The target was an RNA polymerase sigma factor of the sigma-70 family, possibly a single domain of it.

Target sequence: MKVKEYLHQAYRLDKRIQSDIEEMECLREMAASVSSPSWDEKVQTSRSTDAKFVRCLERIMDLERKINAEVDNLVALKEQIRCVINEVEDTDERMVLRYRYVHNFTWEQIGDELNADRTTVYRWHNAALNHVTLPENPIKI

Starting nanobody, numbered sequentially along the chain: QVQLQESGGGLVQAGGSLRLSCAASGSDISSDDMGWYRQAPGKQREFVAISDEFDTDYAGSVKGRFTISRDNAKNTVYLQMNSLEPEDTAVYYCNVIDGGGAYWGQGTQVTVSA

Structure prediction before any mutation:
């Protein structure tokens, strides 16, 4: 596994979690719509409305469990990444790695935080990746 | 070992457009950062654009005019350059960033006439 592949796993998992949360929000809006009072609810308060509401709730519960598992995995991965980054000797290199891979900063934000232009930030990032040593048992998502 | 081949450079008038291509061979680069840098005569090589798996970034001088994109199936990155200015005249280099910036192409000349 390349160093870049290992560090990028946190970005990938963050994006997956964000997508799953957005899906859950959509499902919650659908559940609220199905439960809204209306003449359609009068007709559907029998089995149809209940069935749709139950299906929404079941999907929401499944997605909550998935998101919780993904968050647990992300916490474990970021803890390992922090340890890997702490092994990098140079302070500027460590800070670039922390901002990028632990805090998900954009390159513009990193430049602003380190008071450095983009050429300098990318130079530090390239050097930092070369100085990273993967852990003995790297987490793979 | 990754080998990079840039193409698409040339002479263009100010306000014109060019599309640069950088084809990679020897390794799958889909998870690597790919970037464009440029070097004008007598100046140091400077950052232009970078693409990673999830986002892109641009130098302030080219933002809004240049667009980086990639086609992972072709192992290729592109730089669409619009509204070109004479100050954009340089040799443009593609690189793959995987831990040291070791892989550079030969460069392609872009010349923008007034």

All structures and binding effects described here were predicted by computation, not measured.

## Trial 1: positions 55 and 102

D55→E in CDR2 and A102→D in CDR3 together came out ahead in the prediction and became the baseline. E55 retained the salt bridge to target R100, while also reaching T106 and W107 and hydrogen-bonding to the W107 backbone. D102 only grazed target N126. The longer reach of glutamate probably helped, although neither mutation was tested alone.

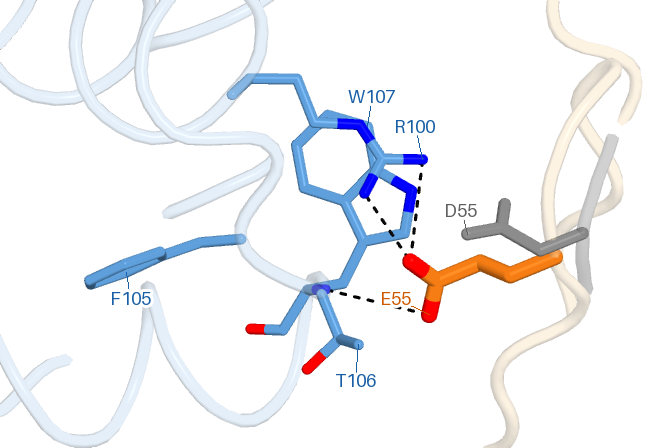
D55→E beside target R100, F105, T106 and W107, with the old side chain gray, the new one orange and target residues blue. Dashes in these pictures mark polar contacts in a single prediction; a bond that most other predictions lack is treated as absent in the text.

## Trial 2: positions 54 and 57

With F54→P and D57→Q, both in CDR2, predicted affinity fell sharply. The variant could not be placed reliably on the target. F54 had rested against target H8, Y11 and R12, and D57 had formed a salt bridge with R118 and a hydrogen bond with Y122. Losing that charge, or constraining the loop with proline, could have been responsible.

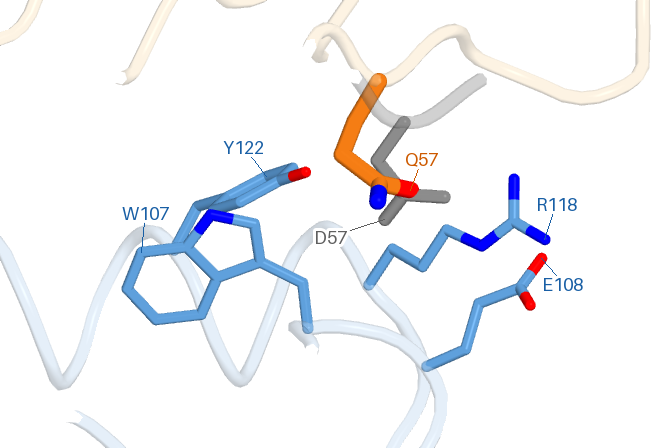
D57→Q with target W107, E108, R118 and Y122.

## Trial 3: positions 52 and 101

The calculation disfavored D52→G in CDR2 combined with G101→D in CDR3, and the binding geometry became uncertain. D52 had formed a salt bridge with target R100, which glycine cannot do. G101 had lain at the edge of target N130, so adding a side chain there may also have contributed.

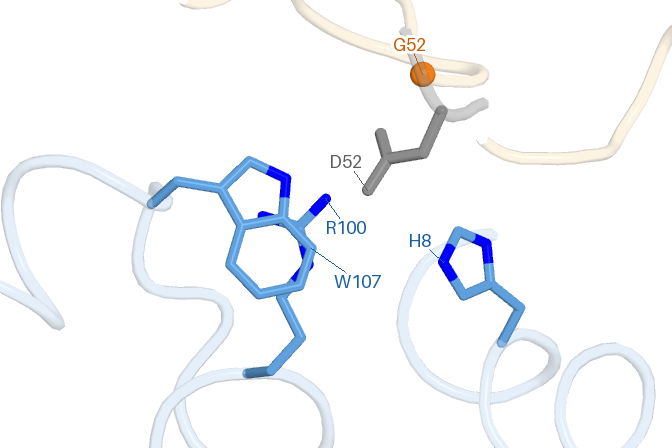
D52→G with target H8, R100 and W107.

## Trial 4: position 33

D33→N in CDR1 came out behind in the prediction. Asparagine stayed against target K4, but a hydrogen bond replaced the salt bridge, and binder E53 lost its hydrogen bond to target H8. In this setting, the neutral amide apparently did not make up for the charge pair.

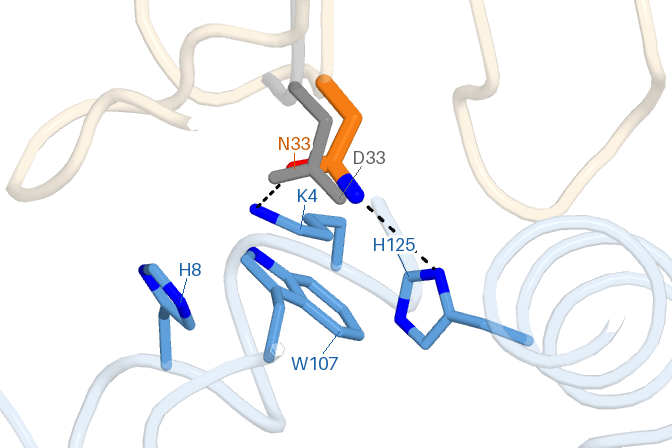
D33→N with target K4, H8, W107 and H125.

## Trial 5: positions 54 and 97

The modelled interface improved with F54→Q and the CDR3 mutation I97→A, and both were carried forward. Q54 gave up the ring's contacts with target H8 and R12, lay against Y11 and R100, and hydrogen-bonded to the N104 backbone. A97 still touched target N126 but no longer L129. Binder S31 gained a hydrogen bond to target E5. The new backbone bond may have outweighed the lost nonpolar contact.

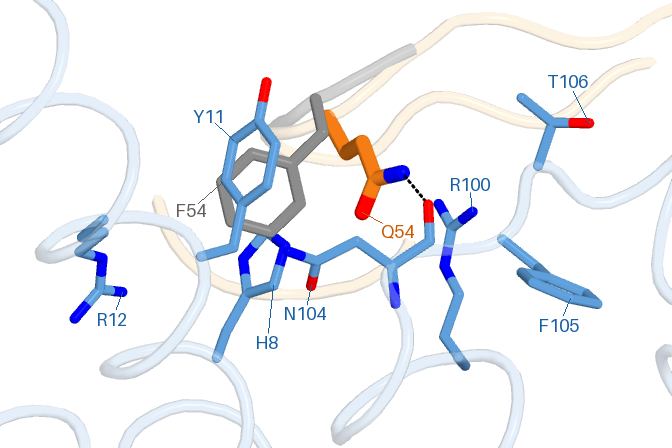
F54→Q with target H8, Y11, R12, R100, N104, F105 and T106.

## Trial 6: position 33 again

D33→N, made on the updated baseline, was predicted to be advantageous and was retained. N33 gave up the salt bridge to target K4 but remained against it and hydrogen-bonded to H125. Binder Q54 added hydrogen bonds to target H8 and the F105 backbone, while S31 lost its bond to E5. Only positions 54 and 97 differed from trial 4, so the value of N33 depended on one or both, perhaps through a shift in how the loops sat.

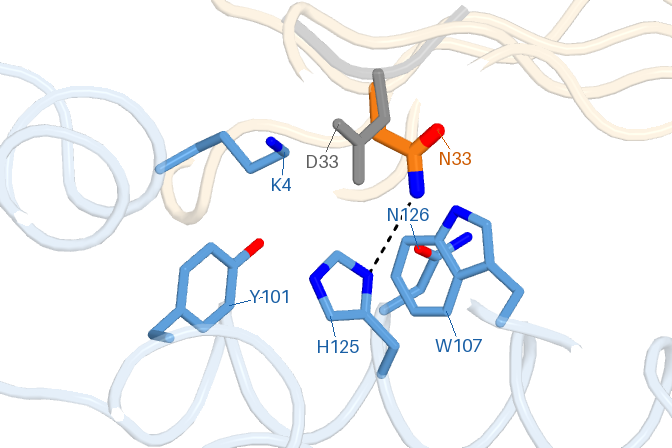
D33→N with target K4, Y101, W107, H125 and N126.

## Trial 7: positions 31 and 98

Predicted affinity rose with S31→L in CDR1 and D98→W in CDR3, giving a new baseline. L31 lost serine's contact with target E5 and found no stable partner. W98 gave up a salt bridge to target K2 but lay against that lysine and preserved the backbone hydrogen bonds to V3 and K4. In CDR1, D28 now paired with target K2, S30 touched it, and D32 switched from K2 to K4. This rearrangement may have compensated for the lost charge.

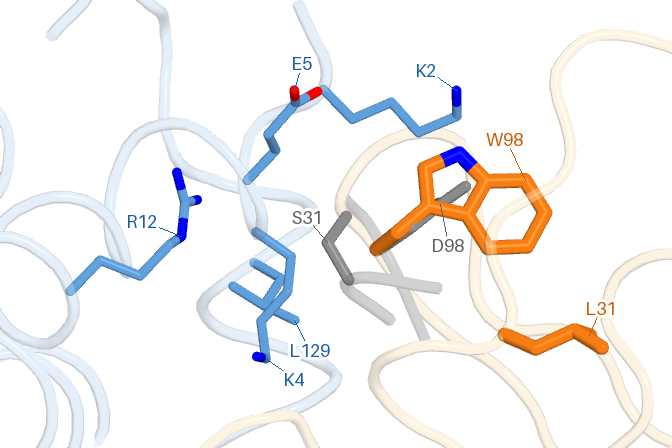
D98→W and S31→L with target K2, K4, E5, R12 and L129.

## Trial 8: positions 54 and 98

Q54→R with the reversion W98→D was disfavored by the calculation. R54 made backbone hydrogen bonds to target R100 and N104, but brought its positive charge close to that of R100. D98 no longer bonded to the target's V3 and K4 backbone, and the CDR1 contacts gained in trial 7 disappeared. Charge repulsion and a loosened CDR3 were both plausible causes.

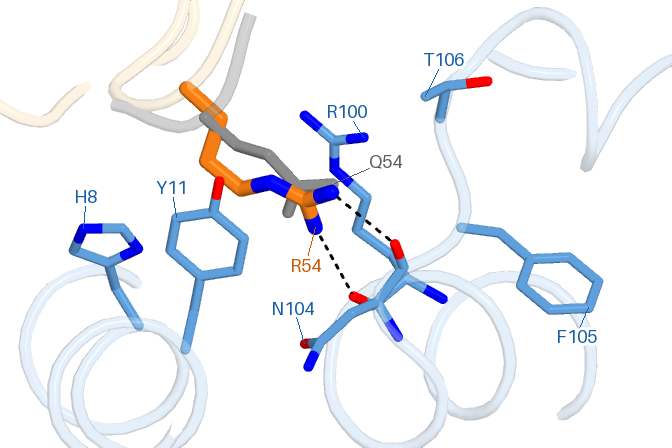
Q54→R with target H8, Y11, R100, N104, F105 and T106.

## Trial 9: positions 32 and 98

The modelled interface deteriorated markedly with D32→S in CDR1 and W98→Y. Serine lost the salt bridge to target K4 and made no lasting contact. Tyrosine still lay against target K2, but without the backbone bonds to V3 and K4, and binder D28 lost its salt bridge to K2. The hold on the target's N-terminus thus appeared to loosen at several points.

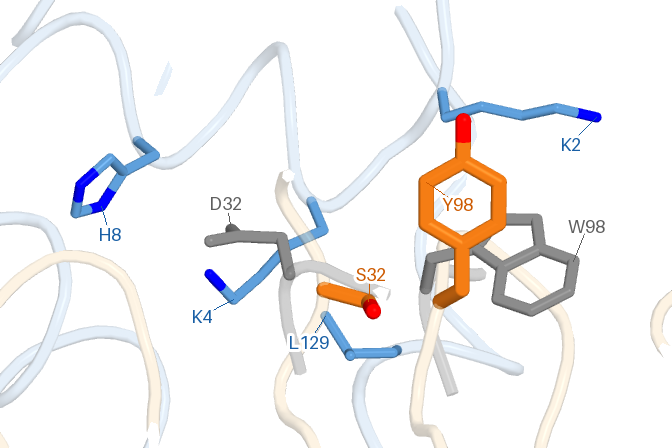
W98→Y and D32→S with target K2, K4, H8 and L129.

## Trial 10: positions 57 and 99

D57→R with G99→I in CDR3 was predicted to be severely damaging, and no dependable arrangement of the complex emerged. Arginine put a positive charge where aspartate had paired with target R118 and bonded to Y122, which suggested repulsion. Isoleucine also added bulk where glycine had only skimmed target V3, L129 and N130.

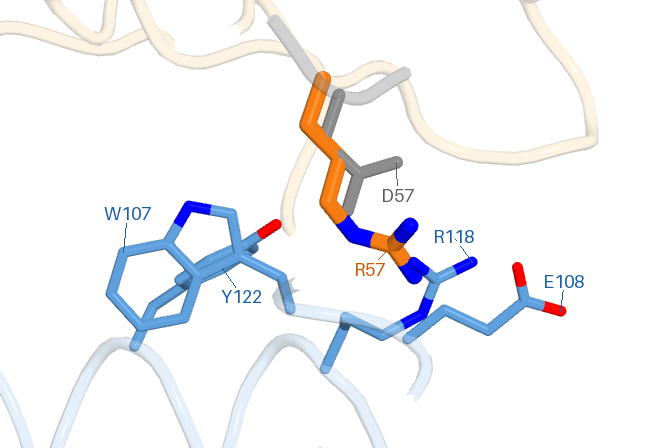
D57→R, laid onto the earlier design's pose, with target W107, E108, R118 and Y122.

## Trial 11: positions 54 and 102

Q54→L and D102→N came out far behind in the prediction, with the nanobody's placement unresolved. Leucine's side chain could not reproduce the hydrogen bonds from Q54 to target H8 and the N104 and F105 backbone. Because D102 had only marginal contact with target N126 and N130, position 54 was the likelier cause, though it was not isolated.

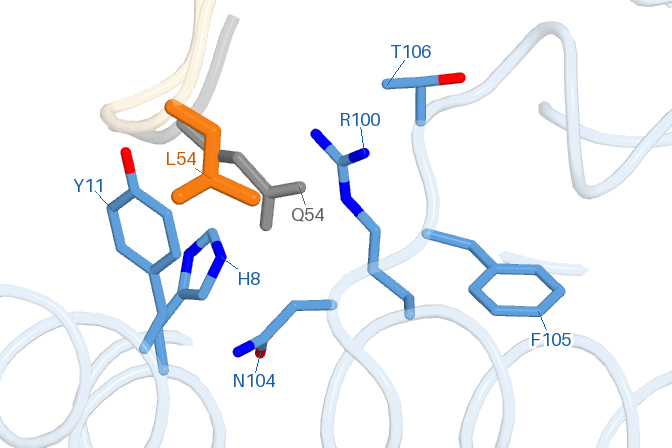
Q54→L, laid onto the earlier design's pose, with target H8, Y11, R100, N104, F105 and T106.

## Trial 12: positions 33 and 102

For N33→D with D102→E, predicted affinity fell steeply. D33 formed salt bridges with target K2 and K4 but lacked the hydrogen bond that N33 by then made to N126, a residue E102 now bonded to. Binder D32 lost its salt bridge to K4, and S30 its contact with K2. The added charge may have displaced existing interactions more than it supplemented them.

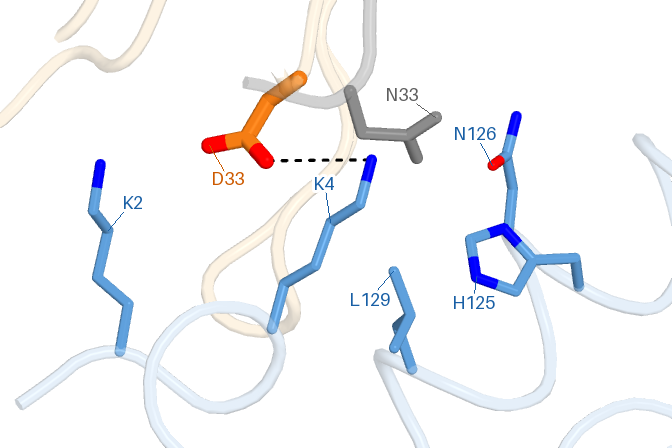
N33→D with target K2, K4, H125, N126 and L129.

## Trial 13: positions 53 and 98

The calculation strongly disfavored E53→L in CDR2 together with W98→D. L53 touched target H8 but lost glutamate's salt bridge to R12. As in trial 8, D98 only brushed the target's K2, V3 and K4, and the backbone bonds were absent. Aspartate had supported those bonds before trial 7, so their loss probably depended on context, possibly on L31.

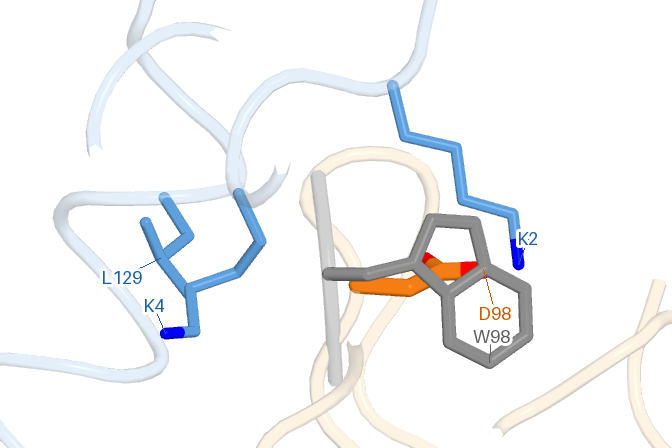
W98→D with target K2, K4 and L129.

## Trial 14: position 101

G101→L alone caused a large deterioration of the modelled interface. The backbone hydrogen bond to target N130 gave way to a glancing contact, and binder D28, S30 and D32 lost contacts with target K2 and K4. Glycine may have permitted a loop conformation that leucine could not adopt.

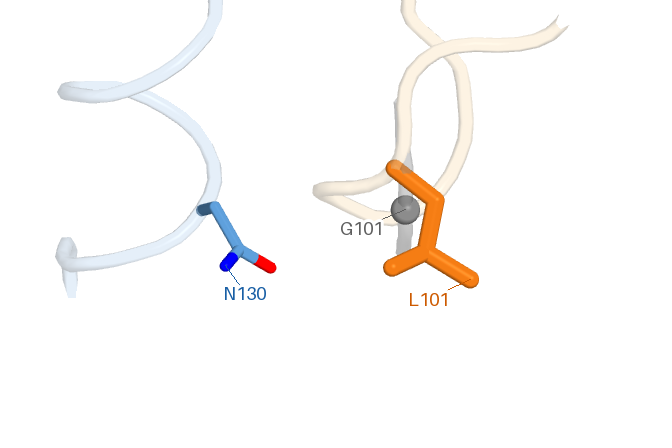
G101→L with target N130.

## Trial 15: position 101 again

G101→Y was predicted to be highly damaging. Tyrosine had no persistent target contact, and the bond to N130 was lost, as were the interactions of binder S30, D32 and N33 with target K2, K4 and N126, respectively. This again suggested that the loop needed glycine's small size or flexibility.

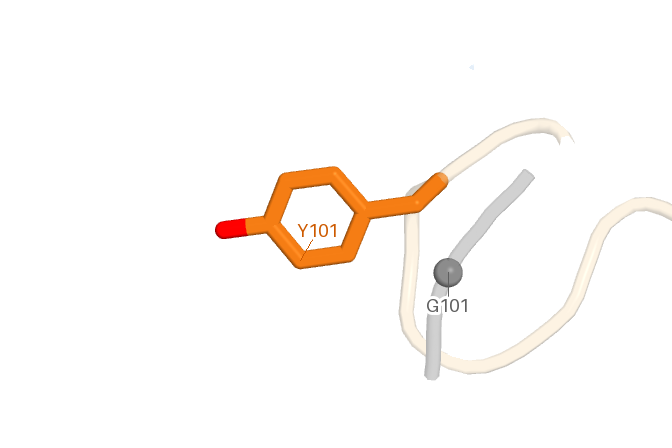
G101→Y, with the old binder laid onto the new pose and no target residue close enough to draw.

## Final design and target preferences

The best design was the baseline from trial 7, carrying S31→L, D33→N, F54→Q, D55→E, I97→A, D98→W and A102→D. It came out far ahead of the starting nanobody in the prediction, with a confidently modelled interface.

Final sequence: QVQLQESGGGLVQAGGSLRLSCAASGSDISLDNMGWYRQAPGKQREFVAISDEQETDYAGSVKGRFTISRDNAKNTVYLQMNSLEPEDTAVYYCNVAWGGGDYWGQGTQVTVSA

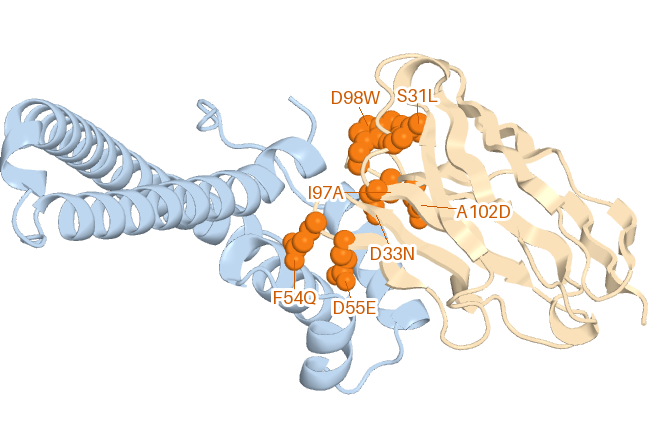
The final complex, with the target pale blue, the binder pale orange and side chains that differ from the start as orange spheres.

The predictions favored acidic binder residues facing the target's basic ones: D28 with K2, D32 and D52 with K4, E53 with R12, D52 and E55 with R100, and D57 with R118. Between these, neutral amides supplied hydrogen bonds, from Q54 to target H8 and the N104 and F105 backbone, and from N33 and N95 to target N126. N33 was favored only once Q54 and A97 were present.

In CDR3, the favored design placed a large aromatic residue, W98, against target K2, with backbone bonds to V3 and K4, and kept G101 bonded to N130. Binder F47 and I50, never varied, provided nonpolar contact with target Y122.

The clearest change to avoid was a bulky side chain at binder position 101. Evidence from paired mutations also argued against positive charge at 54 or 57, proline or leucine at 54, replacing W98, and removing the acids at 32, 52, 53 or 57.